# Side-chain edits in a minibinder against a DUF503 domain-containing protein

The binder covers a β-sheet face of its target, a DUF503 domain-containing protein from Bacillota. Small and aliphatic residues form the middle of this surface, and several polar side chains line its edge.

Target sequence: MIVGTLTVKLSLGDLFSLKEKRQIVKSVIDKVKNKFNVSIAEVDQQDVKRWAVIGIACVSNNTQFVDRQLDLILDFLESDGRFTVEEVHKEIL

Starting binder sequence (65 residues): NKVSPAEKKLLYVVANALVASLKENGFSEKAIESFQKELLAVLKKPISAKEAYKQLIEVYKRYMS

Computed backbone of the complex, before any changes:
Amino acid sequence: MIVGTLTVKLSLGDLFSLKEKRQIVKSVIDKVKNKFNVSIAEVDQQDVKRWAVIGIACVSNNTQFVDRQLDLILDFLESDGRFTVEEVHKEIL
Amino acid sequence: NKVSPAEKKLLYVVANALVASLKENGFSEKAIESFQKELLAVLKKPISAKEAYKQLIEVYKRYMS
């Protein structure tokens, strides 16, 4: 069994209130959960309107599947349009 | 050997993924509760994030064996 993680730092710029940022983050988390069989949460910057740091974990018996899933999630996040992906850390544990 | 708040949250994200894996493999509610308690015990230890991941995975492997 293989565990992989993906940590991304998202920039929302200066366009949103903290309430609006939190709504966007919840929307992103819900969308990722709906499309992918992964664990996901905001892991840092929760009280900061400009930034969100999202952590994701994937568990499988296939390393290539874990690696591919995390890449697909990154592509999904990059396509959203409400934020930019500024920092990416992917790790197989 | 302090784990930052952000590192701790990511450890919980991983722990939740491991719990979901046991549920998908049909473990009983009592086994899931025992597993969760063992993972929480690891998460409370004053150890590095790297060592915590190792111990979480070791607990998981024992249940899946």
């Amino acid at each position: 069994m293989i565990v992989g993680t993906l940590t991304v730092k998202l920039s929302l710029g200066d366009l949103f209130s903290l309430k609006e940022k939190r709504q966007i983050v919840k929307s992103v988390i819900d969308k990722v959960k709906n499309k992918f069989n992964v664990s996901i949460a905001e892991v840092d910057q929760q009280d900061v309107k400009r930034w969100a740091v999202i952590g994701i974990a994937c568990v499988s018996n296939n390393t290539q599947f874990v690696d591919r899933q995390l890449d697909l999630i990154l592509d999904f996040l990059e396509s959203d349009g409400r934020f930019t992906v500024e920092e990416v850390h992917k790790e197989i544990l | 050997n302090k784990v930052s708040p952000a590192e701790k949250k990511l450890l919980y994200v991983v722990a939740n993924a491991l719990v979901a894996s046991l549920k998908e493999n049909g473990f009983s509610e009592k086994a899931i509760e025992s597993f969760q308690k063992e993972l929480l015990a690891v998460l409370k230890k004053p150890i590095s994030a790297k060592e915590a991941y190792k111990q979480l995975i070791e607990v998981y492997k024992r249940y899946m064996s």

All structures and outcomes here are computed, and none has been checked by experiment.

In the starting design, helix 1 lies across the sheet. Binder L10 rests on target G55, binder V13 on target S39, I56 and A57, binder V14 and A17 on target A57, and binder L18 on target V59. At one end, binder A6 meets target D44 and binder K9 meets target V43 and Q46. At the other, binder E24 hydrogen-bonds to target N37. Helix 3 brings binder Y53, I57 and Y60 against a patch formed by target M1, V3, V59 and L93.

Each mutant is built from the best design so far and compared with it.

## 1. V14Y

Introducing V14Y into the binder sharply lowers its predicted affinity for the target. The valine in helix 1 sits against target A57, whereas the tyrosine finds no lasting contact and the binder adopts a different pose. An aromatic ring is probably too large for the space between helix and sheet. V14 stays.

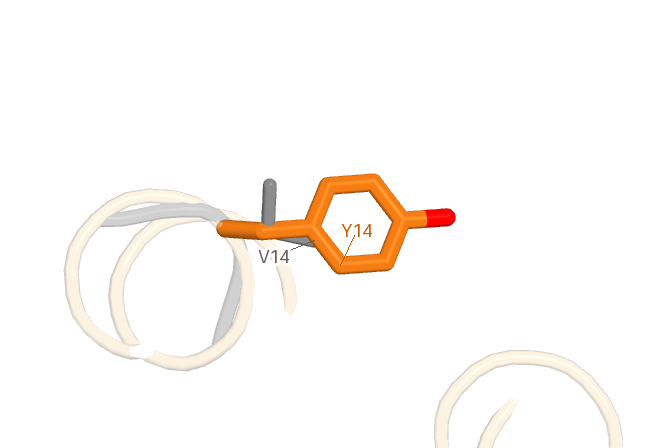
V14Y with the old binder laid onto the new pose, the old side chain gray and the new one orange; target residues, blue in close-ups, are too distant to be drawn here. Dashes in these pictures mark polar contacts in a single prediction; the description keeps to bonds found in a majority of the models.

## 2. V13Y

The V13Y variant of the binder is predicted to lose much of its affinity. Binder V13 touches target S39, I56 and A57, and its backbone hydrogen-bonds to that serine. With tyrosine, the binder cannot be placed reliably, which suggests that this central site is closely fitted to valine. The edit is dropped.

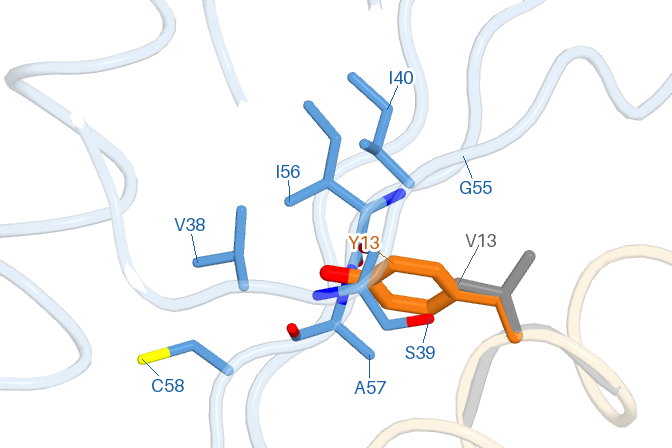
V13Y laid onto the earlier design's pose, near target S39, I40, I56 and A57.

## 3. A6R/L10Q/V13R

The computed binding call for A6R/L10Q/V13R against the target is a loss. Originally, binder A6 meets target D44, binder L10 covers target G55, and binder V13 lies on target S39, I56 and A57. The mutant docks differently, and none of the new side chains holds a contact. Long polar groups plausibly suit this largely nonpolar face poorly, but the three effects cannot be separated. The starting design remains the best so far.

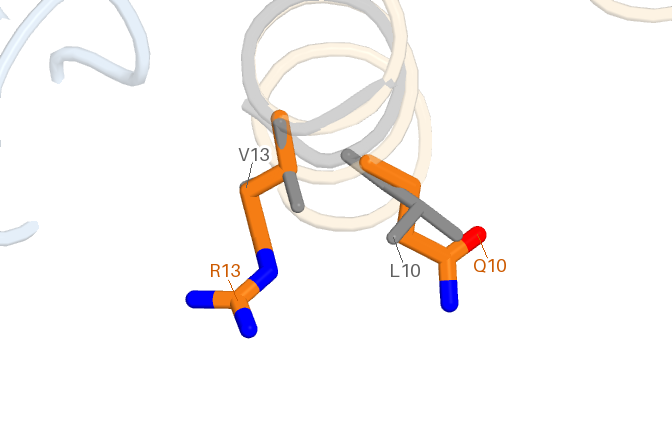
V13R and L10Q with the old binder laid onto the new pose, and no target residue near enough to draw.

## 4. V13N

V13N is expected to weaken the complex with the target greatly. Where valine lies against target S39, I56 and A57, asparagine yields no dependable binding geometry. The two are similar in size, so bulk is unlikely to be the only constraint here. Burying a polar amide against the sheet is probably costly too. V13 is retained.

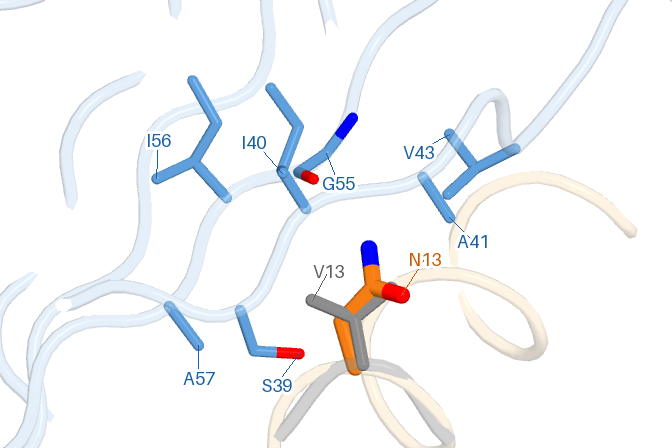
V13N laid onto the earlier design's pose, near target S39, A41, I56 and A57.

## 5. V13I/V14I/E24V

Once V13I/V14I/E24V is in the sequence, modelled affinity is far lower. Both binder valines adjoin target A57, and binder E24 hydrogen-bonds to target N37, but the mutant has no trustworthy pose. Each isoleucine adds a carbon where room may be scarce, and a valine side chain cannot form the glutamate's hydrogen bond. This mutant does not show which edit matters, and none is carried forward.

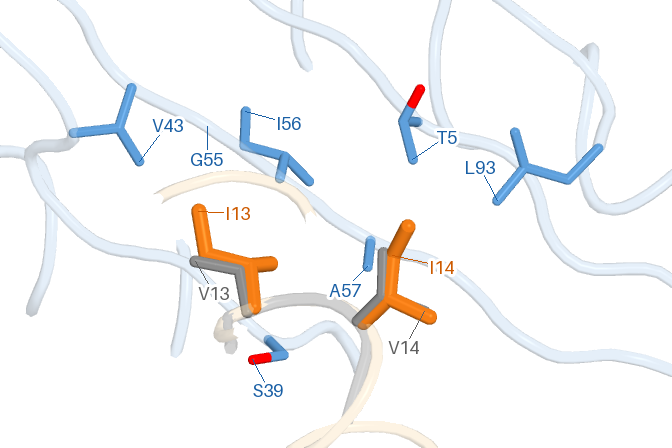
V13I and V14I laid onto the earlier design's pose, near target T5, S39, I56 and A57.

## 6. N16L

Introducing N16L is predicted to raise binding to the target. Asparagine and leucine alike only graze target S39 from this helix 1 position, so the contacts do not explain the gain. The N16L mutant becomes the best design so far.

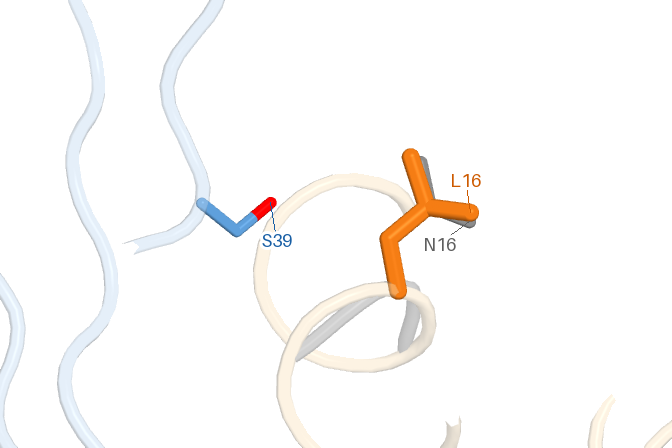
N16L beside target S39.

## 7. V42I

Introducing V42I into the binder keeps its predicted affinity about the same. The position lies in helix 2, and neither residue engages the target consistently. An extra carbon seems easy to accommodate away from the interface. The edit is not adopted.

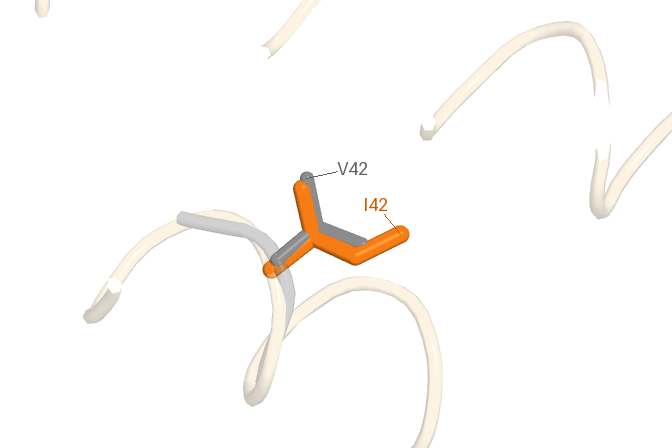
V42I, with no target residue close enough to be drawn.

## 8. F27A

The F27A variant roughly keeps its modelled affinity. This binder loop position has no stable target contact with either side chain. Elsewhere, binder I57 trades target L93 for target M1, and binder Y60 leaves target V59, so helix 3 appears to tolerate some rearrangement. The best design so far still carries only N16L.

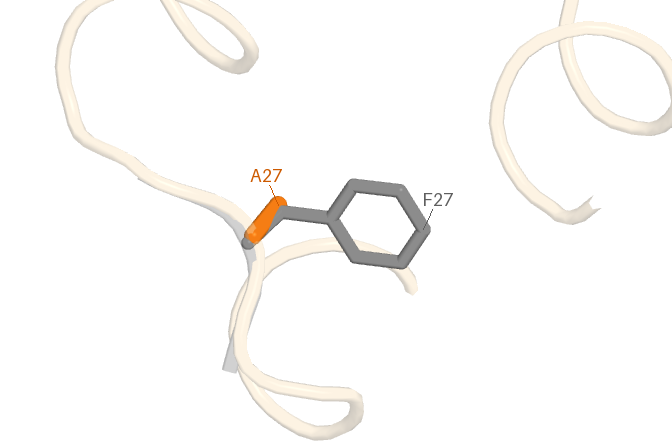
F27A, with no target residue within drawing distance.

## 9. V14I

The computed binding call for V14I is a large loss. Valine contacts target A57, while isoleucine leaves the binder's placement uncertain. One of the edits in mutant 5 is thus damaging by itself, at least in the design carrying N16L. Together with V14Y, this suggests that the site has no room for anything larger than valine, which stays.

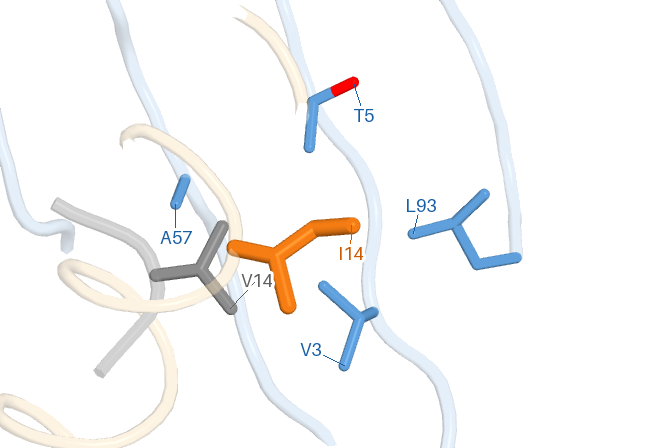
V14I with target V3, T5, A57 and L93.

## 10. L10K

L10K is expected to weaken the complex severely. Binder L10 covers target G55, and the lysine mutant settles into no reliable pose. Because glycine has no side chain, it likely leaves a hollow in the sheet that leucine fills, and where a charged amine would be costly to bury. L10 is kept.

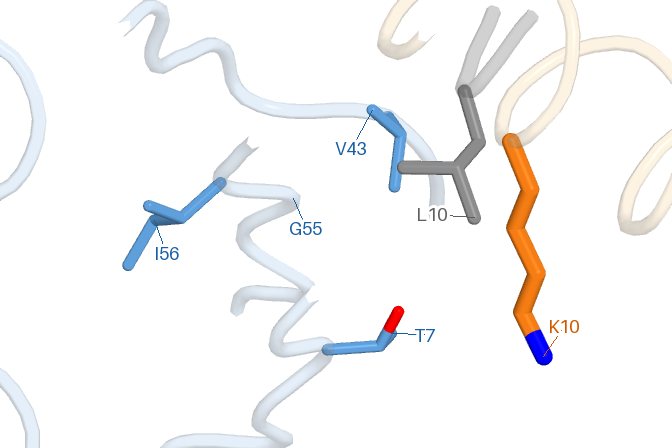
L10K with target T7, V43, G55 and I56.

## 11. A20S

Once A20S is in the sequence, predicted affinity is higher. Neither alanine nor serine at this helix 1 position makes a persistent target contact, so the interface offers no direct reason why a hydroxyl helps. The best design so far is now N16L/A20S.

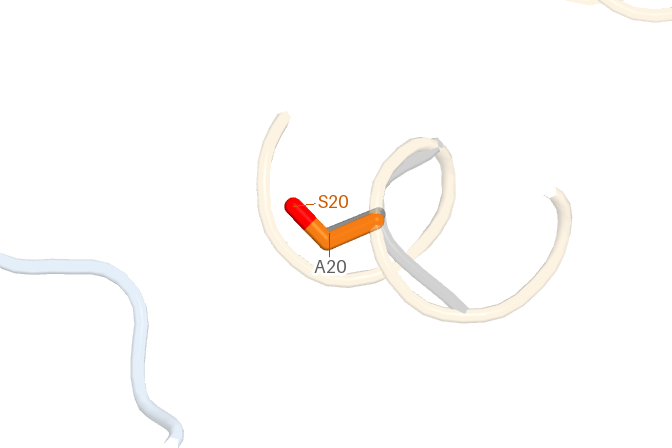
A20S, with no target residue near enough to show.

## 12. K9R

Introducing K9R is predicted to lower binding to the target. Lysine in helix 1 leans on target V43, and arginine keeps that contact while adding a hydrogen bond to the same residue's backbone. The contacts alone do not account for the loss, though the new bond may fail to repay the cost of desolvating and positioning the larger guanidinium group. K9 stays.

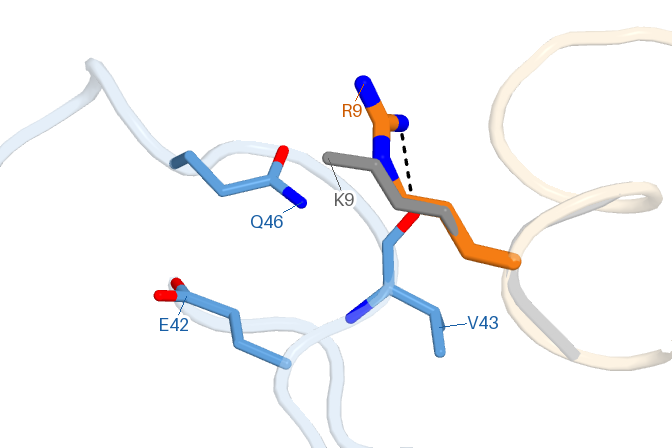
K9R with target E42, V43 and Q46.

## 13. L22M

Introducing L22M into the binder leaves its computed affinity essentially as it was. Neither side chain at this helix 1 position stays in touch with the target. In helix 3, binder I57 and K61 pick up target M1 while binder Y60 loses target V59, with no evident net effect. The edit is not carried forward.

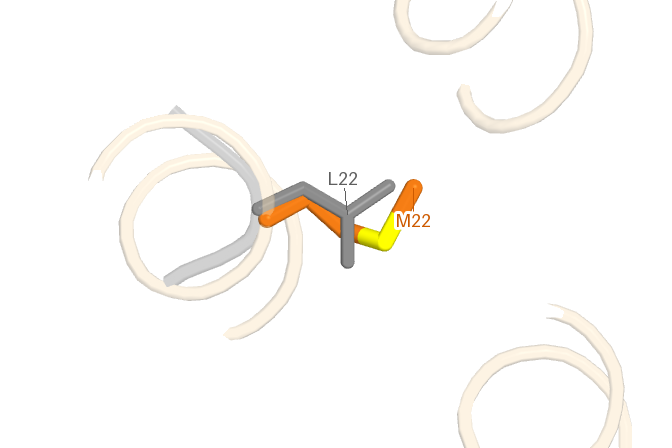
L22M, with no target residue close enough to appear.

## 14. L16D

The L16D variant of the binder gains predicted affinity. Leucine only brushes target S39, whereas aspartate forms a hydrogen bond with it. A carboxylate is a good acceptor for a serine hydroxyl, so this bond may contribute, although polarity cannot explain why leucine outperformed asparagine earlier. The best design so far now carries D16 and S20.

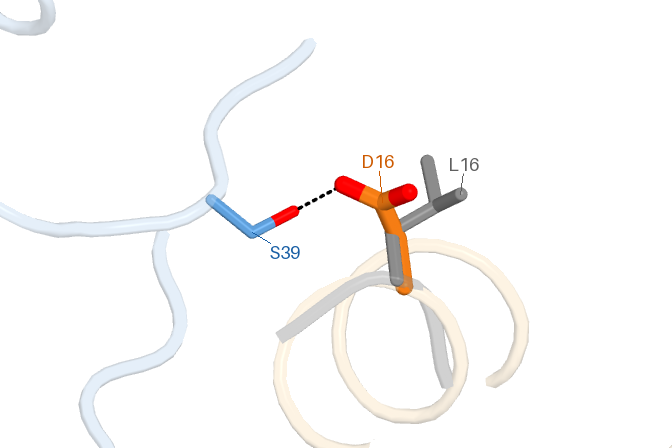
L16D beside target S39.

## 15. V3A/E24Q/Y60F

The computed binding call for V3A/E24Q/Y60F is a gain. Binder position 3, in a loop, has no regular target contact before or after. Binder Q24 preserves the hydrogen bond to target N37 without the charge, and binder F60 preserves the contacts with target M1 and V59 without the hydroxyl. Binder L18 loses its contact with target V59. Both neutral amide and plain ring may be cheaper to bury, but no single edit can be credited. All three join the best design so far.

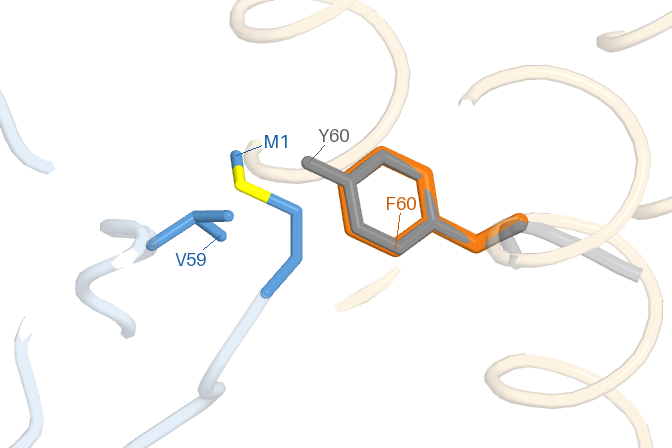
Y60F with target M1 and V59.

## 16. L10I

L10I is expected to weaken the complex with the target. Leucine sits over target G55, while isoleucine contacts target V43 instead. The two have the same size and similar hydrophobicity, so shape is the likely cause: branching nearer the backbone seems to direct the side chain away from the glycine hollow. L10 remains.

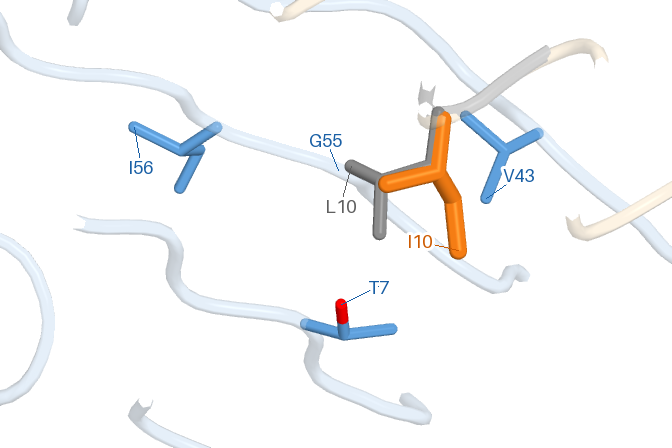
L10I with target T7, V43, G55 and I56.

## 17. D16E

Once D16E is in the sequence, modelled affinity is about unchanged. In the best design so far, binder D16 now makes only marginal contact with target S39, and glutamate does likewise. The backbone hydrogen bond to that serine moves from binder A17 to binder V13. Either acid appears acceptable, and the aspartate's bond in mutant 14 is evidently not a fixed feature. D16 is kept.

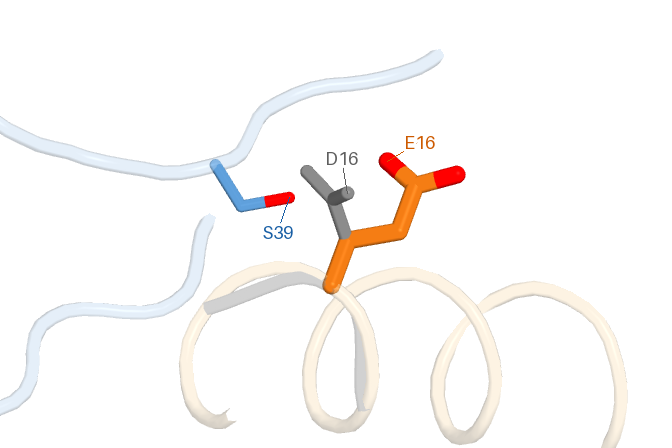
D16E beside target S39.

## 18. L10Y

Introducing L10Y is predicted to lower binding greatly. Leucine contacts target G55, whereas tyrosine also reaches target T5, T7 and V43, and hydrogen-bonds to target T7 and the backbones of target L6 and I56. Meanwhile, binder V14 shifts from target A57 to L93, and binder I57 from target L93 to V3. The ring probably makes its own contacts at the expense of the fit around it. The edit is discarded.

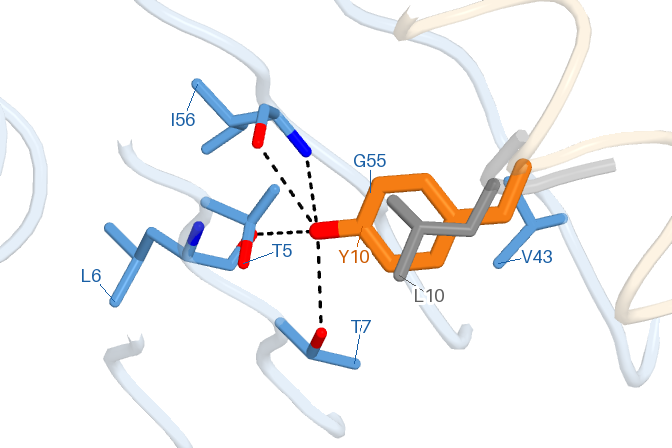
L10Y with target T5, L6, T7, V43, G55 and I56.

## The best design and what the target favors

The best design overall is mutant 15, which carries V3A/N16D/A20S/E24Q/Y60F relative to the start. Its predicted binding is far better than that of the starting design, and its interface is modelled with confidence.

Final binder sequence: NKASPAEKKLLYVVADALVSSLKQNGFSEKAIESFQKELLAVLKKPISAKEAYKQLIEVFKRYMS

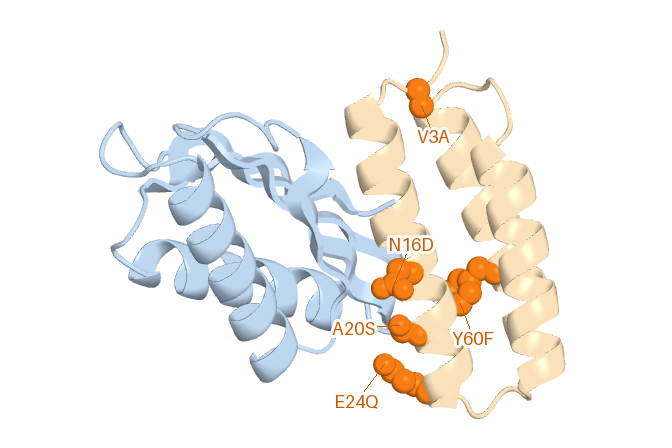
The whole final complex, with the target pale blue, the binder pale orange and the side chains that differ from the start as orange spheres.

The predictions favor a helix that lies close against the sheet, carried by precisely sized aliphatic side chains. These are binder L10 over target G55, binder V13 against target S39 and I56, and binder V14 on target A57. Every mutant that alters one of them loses predicted affinity. Binder A17, never edited, also touches target A57 and hydrogen-bonds through its backbone to target S39.

Around this core, the predictions favor lysine over arginine at binder position 9, an acidic residue at 16 near target S39, and serine at 20 for reasons the contacts do not reveal. Binder Q24, bonded to target N37, and binder F60, against target M1 and V59, are supported only jointly with V3A. Binder Y53 and I57 on target L93, and binder M64 on target M1, complete the nonpolar contact of helix 3, although no alternatives are tested.

The predictions argue against aromatic, polar or charged replacements in the core, and even against isoleucine at binder positions 10 and 14. They also argue against judging an edit by its added hydrogen bonds, since on this surface they favor preserving the close fit of helix 1.